# A nanobody against Elongator complex protein 6: substitutions at the interface

The target is Elongator complex protein 6 (Elp6) from flowering plants (Mesangiospermae), possibly one domain of it. Elp6 is a subunit of Elongator, a complex that helps modify transfer RNA.

Target sequence: MDNSRANLLEEAVGISKGGRVVVVEDCVETSGAFVLHHFLKRSLYPDTSDVVIFIAFAHPFSHYERILRKMGCNLTVHRKNHRFLFLDMLTLECPDRSVKETRQDGLFALYGEIEKAVEIYSSLEGSRTITIMIDDISLIEVAANGSSNHVLDFLHYCYTLKAKYGCSFVTLNHEDIYSSANMLPLILQPEYLADVIIKAEPLATGLASDVHGQLTVLNKGSVCDLGGSSSKVCNFHFRVKENIVDYFYPGTQT

Starting nanobody sequence: QVQLQESGGGLVQAGGSLRLSCAASGTIPDLNLTGWYRQAPGKEREFVAAISSYGFTFYADSVKGRFTISRDNAKNTVYLQMNSLKPEDTAVYYCAVVDFGSSGTAVDVYWGQGTQVTVSS

In silico complex, binder last:
Amino acid sequence: MDNSRANLLEEAVGISKGGRVVVVEDCVETSGAFVLHHFLKRSLYPDTSDVVIFIAFAHPFSHYERILRKMGCNLTVHRKNHRFLFLDMLTLECPDRSVKETRQDGLFALYGEIEKAVEIYSSLEGSRTITIMIDDISLIEVAANGSSNHVLDFLHYCYTLKAKYGCSFVTLNHEDIYSSANMLPLILQPEYLADVIIKAEPLATGLASDVHGQLTVLNKGSVCDLGGSSSKVCNFHFRVKENIVDYFYPGTQT
Amino acid sequence: QVQLQESGGGLVQAGGSLRLSCAASGTIPDLNLTGWYRQAPGKEREFVAAISSYGFTFYADSVKGRFTISRDNAKNTVYLQMNSLKPEDTAVYYCAVVDFGSSGTAVDVYWGQGTQVTVSS
């Protein structure tokens, strides 16, 4: 029985008929990376032809391959069958002086590669969802040496791919890495653009030994809704295990 | 750098068959997708068929069941067998090799010169 069918996270996120923007937010105390992994596995289910373009600022391919394999998802096979494209941005952290001096040009180049990949995948077969995943927005900002506007421009350009190609997005953003109030746009603008915001936070009480944190899911509703009154907020606890994540309501777990 | 040599185009009557070949030379990426796009006069280039270096195949809906793509890894050559050709298949067919990030940071596309396929009614 697939655990994701009874999953509180899937119920809170709901069904999407078109491209969606999902922002996962976390802090150093409570990682939200498992949410990104959840969506990666979901996007690569065998009964679809969906594609993931994964932009990695945080970890090498081997990191994700190991994690997803424990979850029953073989990223190496998906690379070979062209359902999973891995763009390794760790080399942008290289100490090469010229790379650092052209970081805004590097983000333009990255956007160009993303759009090129999306165009190619869109041309192969007619009905597939292309999901762009970024792990993570906060590391783009670090690599850009505090140039918030360049990061925001990059995200805005990527968002236009939703309108043009119907792409979905899942991004991770570490709320607590931003050191000043003038960096608040890096939190607020992605939240404004998102259709779904998923926050991983420590427990409000701090008392349960077997609970790793809480998720708050703000679903702003369908893009098709003209009334705009369908938004909802769900809150539940989670426990991360080696190969699954348990979700449960407060007070239903020891 | 990848260099592509296409062959096999021509003129054929509707219902006929053609076989296109695309021979690749140079530095050929391990994770590649090789196949054909086509462009009719006044229209945008559209995908036809592709095959991965590991044998996974992709077909446009308009050609499924009529076209078969295959590869000979020893010759670095990809073949497109086109059966039951229709006048709407008339186009210039371009071989393309897509390198999905062998460098880790970029997607590169290498194009052939194109070969004309004309299907008369």

Residues are numbered sequentially along each chain, not by an antibody scheme.

The site on the target combines several surfaces. Helices supply Arg79, Lys80, Asn81, Glu113, Lys116, Ala117, Ile120, Tyr121 and Ser123 with Leu124. A strand runs through Leu85, Phe86, Leu87 and Asp88, and loops add His82, Met89, Leu92 and Arg128. It is therefore a mixed surface, with greasy patches bordered by charge.

In the starting design, the nanobody's CDR1 placed Leu31 on Lys80 and Leu33 on His82 and Leu124, while the backbone of Asn32 hydrogen-bonded to His82. In CDR2, Tyr54 and Phe56 covered Lys80, Phe56 also reached Asn81, and Phe58 sat on His82. CDR3 supplied Val98, Phe100, Ala106 and Val107, plus a backbone pairing between Gly104 and target Asp88. Framework residues Tyr37 and Phe47 met Ser123, and Phe47 also met Leu124.

The structures and outcomes here are all computed, not measured: a structure prediction model scored each interface, and every judgment about binding rests on that score. The template is the best design so far, beginning with the starting nanobody.

## 1. L33T, Y54Q and F56I

This design combined L33T in CDR1 with Y54Q and F56I in CDR2, and it was predicted to bind far worse than the template. In the template, Leu33 rested on target His82 and Leu124, Tyr54 on Lys80, and Phe56 on Lys80 and Asn81. With all three replaced, the model could not place the nanobody with confidence, so no new contacts can be read. One likely contributor is L33T, which put a polar side chain where a nonpolar one had met Leu124, but the three effects cannot be separated.

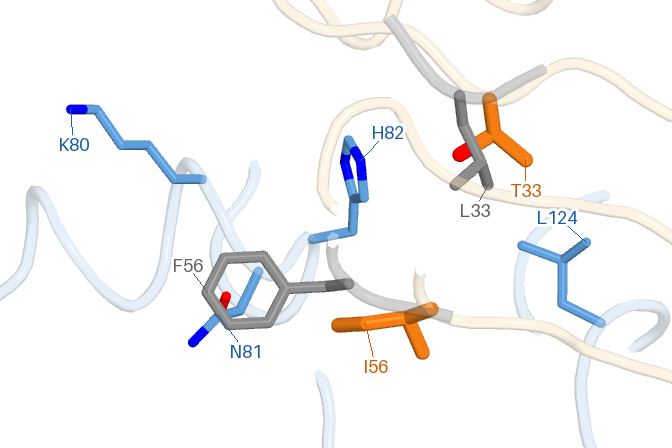
Close-up of L33T and F56I, with the old side chains in gray, the new ones in orange and target residues Lys80, Asn81, His82 and Leu124 in blue. These views use one predicted model apiece and draw its polar contacts as dashes; a bond that most other predictions lack is treated as absent in the text.

## 2. S52N, Y59K and D108E

The substitutions S52N and Y59K in CDR2 and D108E in CDR3 gave a design that ranked far lower than the template. All three positions lay at the edge of the interface: Ser52 was lightly in contact with target Lys80 and His82, Tyr59 with Leu124 and Glu125, and Asp108 with Lys116. The prediction no longer settled on a trustworthy arrangement. Such slight contacts do not explain so large a drop, and nothing here shows which substitution mattered most.

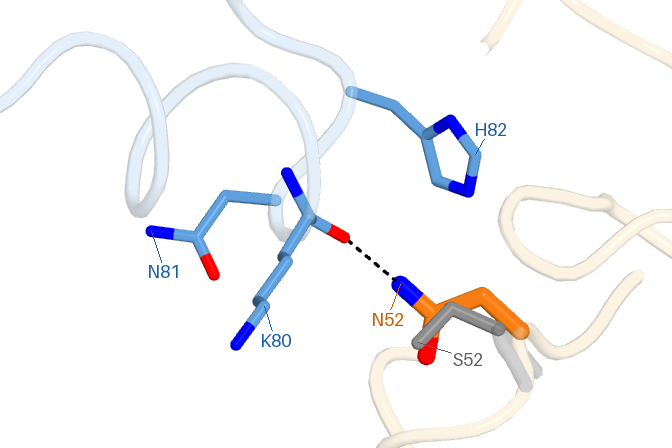
Close-up of S52N beside target residues Lys80, Asn81 and His82.

## 3. F100H and A106N

Two CDR3 substitutions, F100H and A106N, were together computed to be strongly unfavorable. Phe100 had been a central contact of the template, touching target His82, Leu85, Ile120 and Tyr121, while Ala106 lay against Glu113. Confidence in the binding pose was lost. A plausible reason is that histidine, smaller and more polar than phenylalanine, suited the nonpolar surface of Leu85 and Ile120 less well. The share owed to A106N remains unknown.

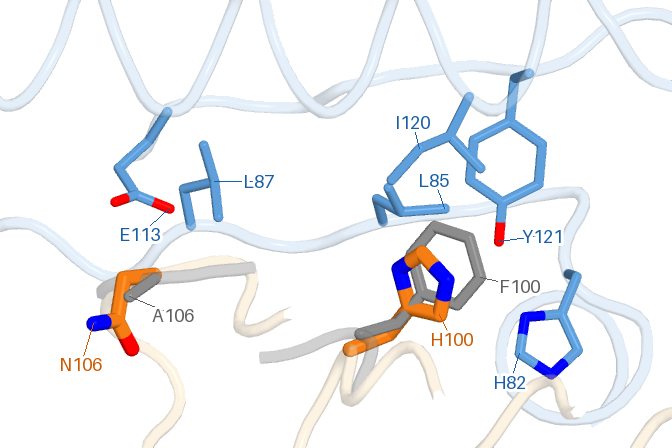
Close-up of F100H and A106N with target residues His82, Leu85, Leu87, Glu113, Ile120 and Tyr121.

## 4. F56V, F58Y and D99N

This design carried F56V and F58Y in CDR2 and D99N in CDR3, and by the model it was far less likely to bind than the template. Phe56 had covered target Lys80 and Asn81, and Phe58 had sat on His82; Asp99 had no steady contact with the target. The variant yielded no reliable pose. Two aromatic contacts were altered at once, one by shrinking the side chain and one by adding a hydroxyl, and the contacts do not reveal which change, if either, was decisive.

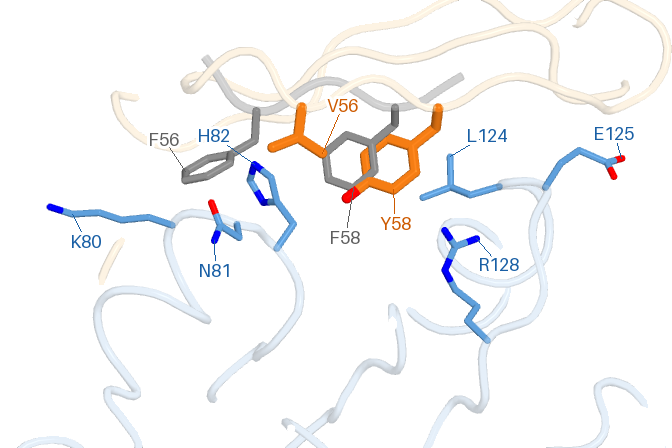
Close-up of F58Y and F56V with target residues Lys80, Asn81, His82, Leu124, Glu125 and Arg128.

## 5. A106R, V107I and V109I

Three CDR3 substitutions, A106R, V107I and V109I, made a design that was predicted to bind far better, and it became the new template. Arg106 kept the contact with target Glu113 that Ala106 had made. Ile107 stayed on Leu85 and Lys116, added Ala117, and retained its backbone hydrogen bonds to Glu113 and Lys116. Ile109 now rested firmly on Lys116, where Val109 had made only slight contact. Val98 and Phe100 gave up their packing on Ile120, so the gain was not uniform. Arginine's positive charge beside Glu113 probably helped, though the trio was tested only as a set.

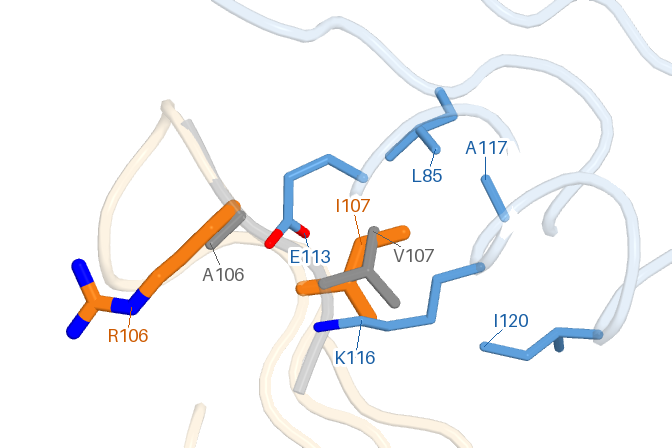
Close-up of V107I and A106R with target residues Leu85, Glu113, Lys116, Ala117 and Ile120.

## 6. F56Y and F58D

With F56Y and F58D in CDR2, the design was inferior by the score, and by a wide margin. In the template, Phe56 covered target Lys80 and Asn81, and Phe58 now rested on Leu124. The model found no placement it could trust for the variant. F58D is the more drastic swap, and a likely reason for the loss is that it set a negative charge where a nonpolar ring had met a leucine.

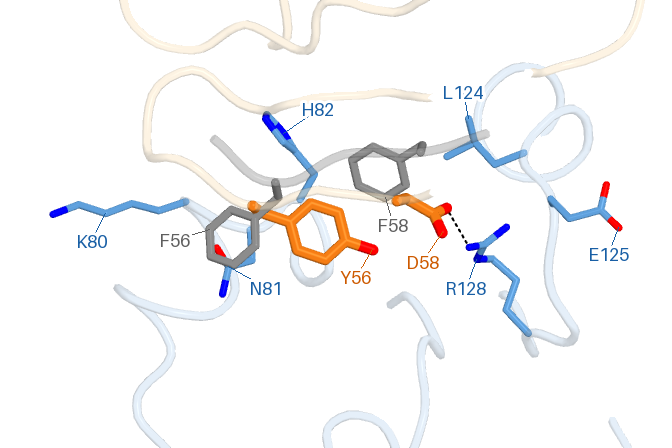
Close-up of F58D and F56Y with target residues Lys80, Asn81, His82, Leu124, Glu125 and Arg128.

## 7. F58L, Y59W and I107T

F58L and Y59W in CDR2, joined by I107T in CDR3, produced a design ranked far below the template. Phe58 had rested on target Leu124, and Tyr59 had lightly touched Glu125. Ile107 had packed on Leu85, Lys116 and Ala117 while its backbone bonded to Glu113 and Lys116. The variant's pose was too uncertain to interpret. Threonine is smaller and more polar than isoleucine, which may have weakened the nonpolar contact at 107, but the other two changes could also have contributed.

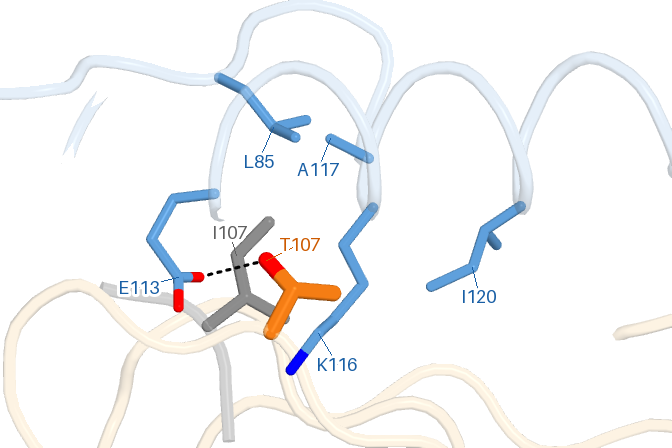
Close-up of I107T with target residues Leu85, Glu113, Lys116, Ala117 and Ile120.

## 8. F58E and I109L

The pairing of F58E in CDR2 with I109L in CDR3 was computed to be far less favorable than the template, although this time the contacts could be read. Glu58 formed a salt bridge with target Arg128 but gave up Phe58's packing on Leu124. Leu109 lost the steady contact that Ile109 had made with Lys116. Elsewhere, Phe47 gained Glu125 and Val98 regained Ile120. It seems that one new charge pair did not make up for the nonpolar contact lost at 58, with the change at 109 perhaps adding to the deficit.

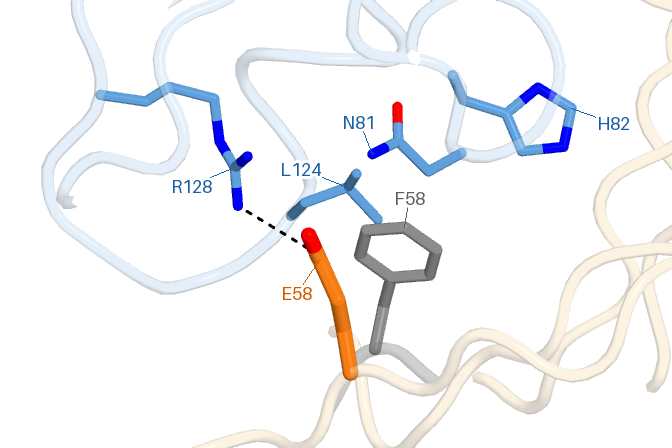
Close-up of F58E with target residues Asn81, His82, Leu124 and Arg128.

## 9. L31F, F58L and I107L

Here L31F in CDR1, F58L in CDR2 and I107L in CDR3 were combined, and the design was predicted to bind much worse. Leu31 had packed on target His82, Phe58 on Leu124, and Ile107 on Leu85, Lys116 and Ala117. All three replacements were nonpolar, yet the model reached no dependable pose. Loss of greasy character therefore cannot be the reason, and the contacts offer no clear alternative.

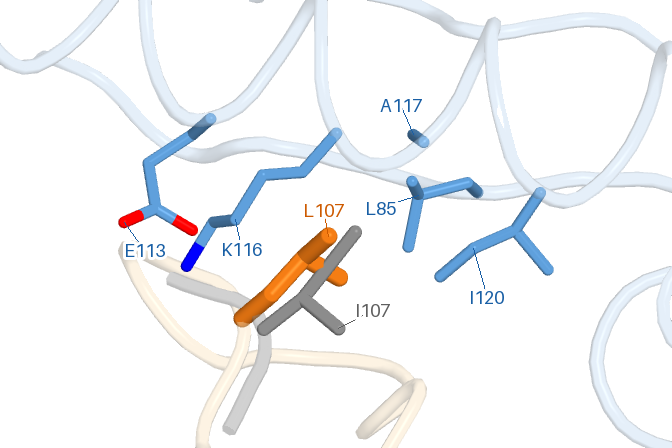
Close-up of I107L with target residues Leu85, Glu113, Lys116, Ala117 and Ile120.

## 10. N32V, Y54N and Y59E

N32V in CDR1, with Y54N and Y59E in CDR2, gave a design that ranked lower than the template, plainly but not drastically. The backbone of Val32 hydrogen-bonded to target His82, where Asn32 had made only light contact. Asn54 gained a hydrogen bond to Asn81 but lost Tyr54's packing on Lys80, and Phe56 lost both Lys80 and Asn81. Glu59 lightly touched Leu124 instead of Glu125. Leu31 gained Arg79, and Phe100 regained Ile120. The loss of cover over Lys80 from both 54 and 56 may have outweighed these gains.

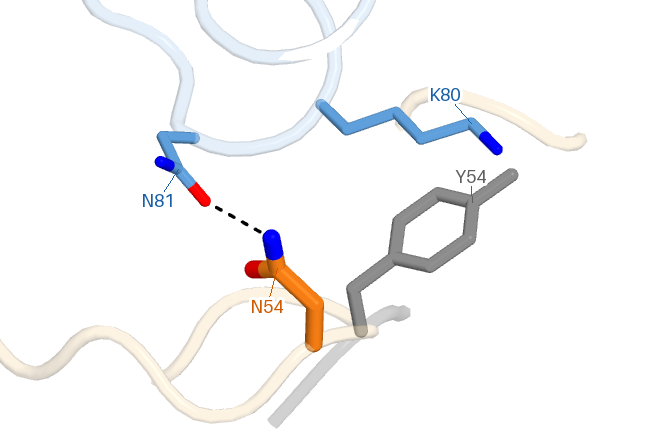
Close-up of Y54N with target residues Lys80 and Asn81.

## 11. V98I and T105S

Two CDR3 substitutions, V98I and T105S, were computed to be favorable, and the design became the new template. Ile98 packed on target Ile120, which Val98 had met only lightly. Ser105 kept slight contacts with Asp88, Met89 and Glu113, exchanging Thr91 for Leu87. The larger nonpolar side chain at 98 offers a reasonable explanation, since it met another nonpolar residue, but T105S was not tested apart from it.

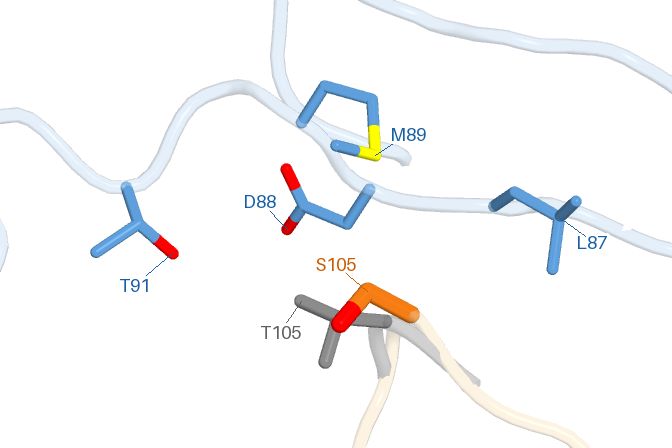
Close-up of T105S with target residues Leu87, Asp88, Met89 and Thr91.

## 12. Y54E and F56V

Y54E and F56V, both in CDR2, left the design roughly level with the template by the score, and the template was kept. Glu54 still packed on target Lys80, as Tyr54 had. Val56 made only light contact with Asn81, where Phe56 had covered both Lys80 and Asn81. Phe58 also lost Glu125, and Ile109 lost Lys116. Glutamate's negative charge beside Lys80 may have offset some of this lost contact.

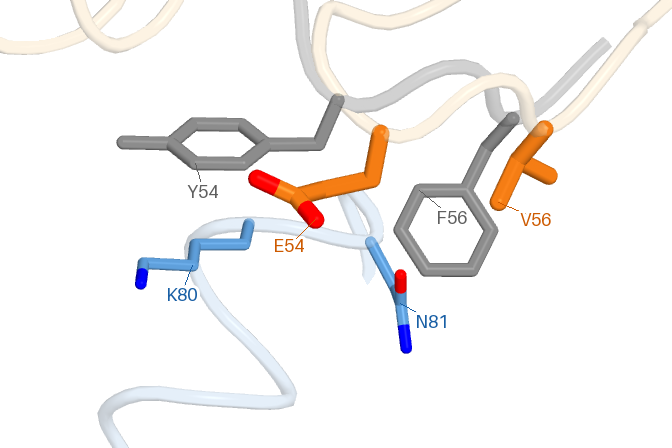
Close-up of F56V and Y54E with target residues Lys80 and Asn81.

## 13. Y59W and I107N

Y59W in CDR2 and I107N in CDR3 together made a design far less likely to bind than the template, by the model. Tyr59 had only brushed target Glu125, whereas Ile107 had packed on Leu85, Lys116 and Ala117, with backbone hydrogen bonds to Glu113 and Lys116. No convincing pose emerged. The probable weak point is asparagine's polar side chain in a largely nonpolar contact, although Y59W cannot be cleared.

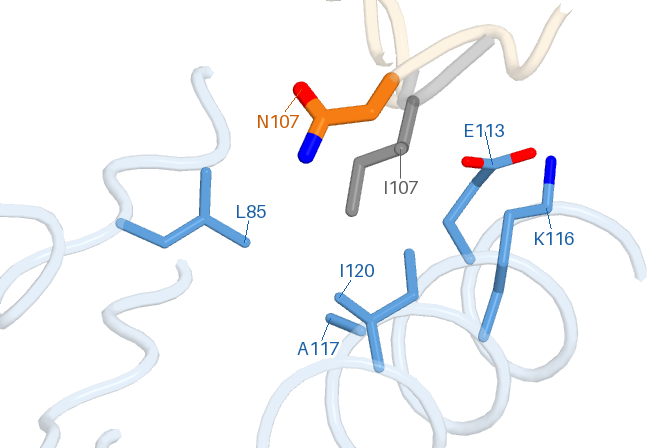
Close-up of I107N, laid onto the earlier design's pose, with target residues Leu85, Glu113, Lys116, Ala117 and Ile120.

## 14. P29S and F56L

P29S in CDR1 and F56L in CDR2 gave a design that was superior by the score, and it replaced the template. Neither Pro29 nor Ser29 had a steady contact with the target. Leu56 kept the packing on target Asn81 but not Phe56's contact with Lys80, and Phe58 lost Glu125. On contacts alone the design looks slightly poorer, so they do not explain the predicted gain.

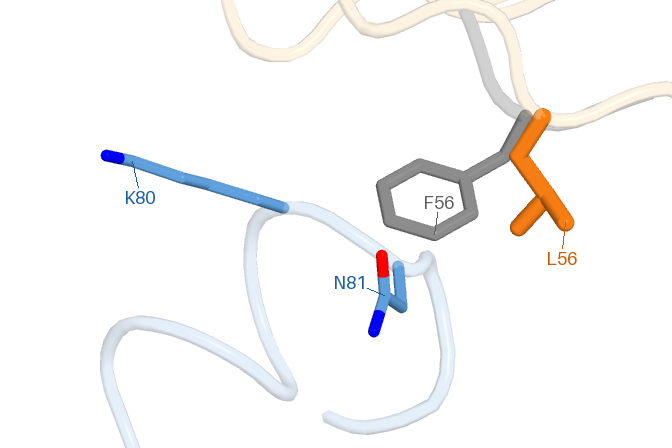
Close-up of F56L with target residues Lys80 and Asn81.

## 15. F58W and G104N

F58W in CDR2 and G104N in CDR3 produced a design that scored about the same as the template, which therefore stayed in place. Trp58 packed on target His82 as well as Leu124, a wider reach than Phe58 had. Asn104 preserved the backbone pairing with Asp88 and also packed on that residue. Against this, Leu33 lost its contact with Leu124. The gains and the loss may simply have balanced.

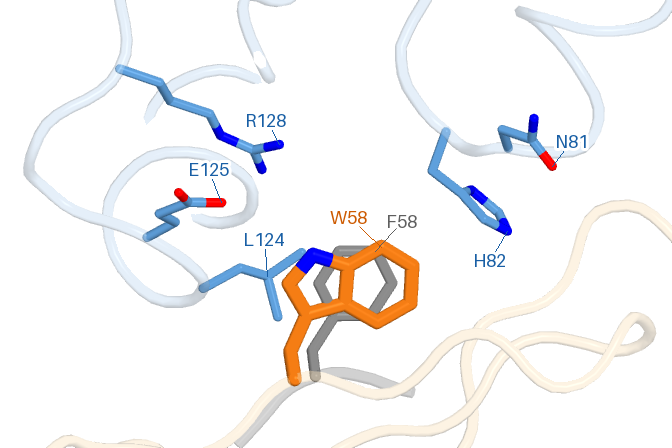
Close-up of F58W with target residues Asn81, His82, Leu124, Glu125 and Arg128.

## The best design

The best design was the one made with P29S and F56L, which also carried V98I, T105S, A106R, V107I and V109I. It was predicted to bind far better than the starting nanobody, with a confidently modelled interface.

Final nanobody sequence: QVQLQESGGGLVQAGGSLRLSCAASGTISDLNLTGWYRQAPGKEREFVAAISSYGLTFYADSVKGRFTISRDNAKNTVYLQMNSLKPEDTAVYYCAVIDFGSSGSRIDIYWGQGTQVTVSS

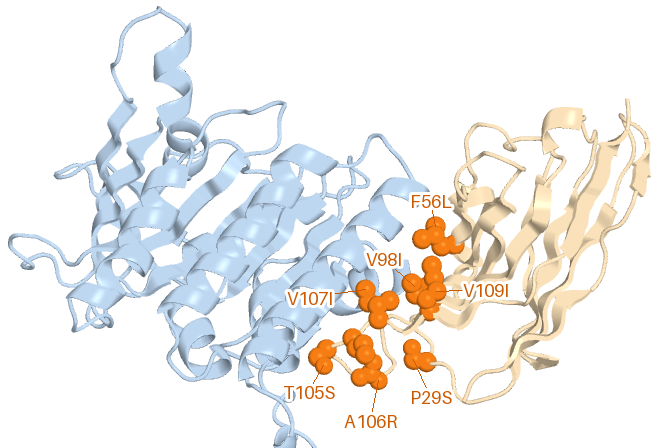
The whole final complex, with the target in pale blue, the nanobody in pale orange and the side chains that differ from the start shown as orange spheres.

## What this target wants from a binder

The predictions favor a nonpolar CDR3 core. Position 107 carries much of it, against target Leu85, Lys116 and Ala117. Isoleucine belonged to the best designs, while threonine, asparagine and even leucine appeared only in designs that fell far behind, always with other changes. Isoleucine at 98, facing Ile120, and at 109, on Lys116, also came with predicted gains. Phenylalanine at 100 is worth keeping, since histidine there accompanied a large loss.

Near Glu113, arginine at 106 is a sensible match of charge. At 104, the backbone pairing with Asp88 matters more clearly than the side chain, as it survived a change from glycine to asparagine.

In CDR2, position 58 favors a large aromatic side chain over Leu124. Phenylalanine and tryptophan held up, whereas aspartate, glutamate, leucine and tyrosine all occurred in much weaker designs. Position 56 is more tolerant: leucine was part of a better design, and valine fared differently with different partners. Position 54 should keep its contact with Lys80, through tyrosine or perhaps glutamate.

In CDR1, leucines at 31 and 33 are the safer choice, though their replacements were never tested alone. The main things to avoid are polar or charged side chains in the greasy contacts at 58 and 107, and trading broad packing for a single new polar bond.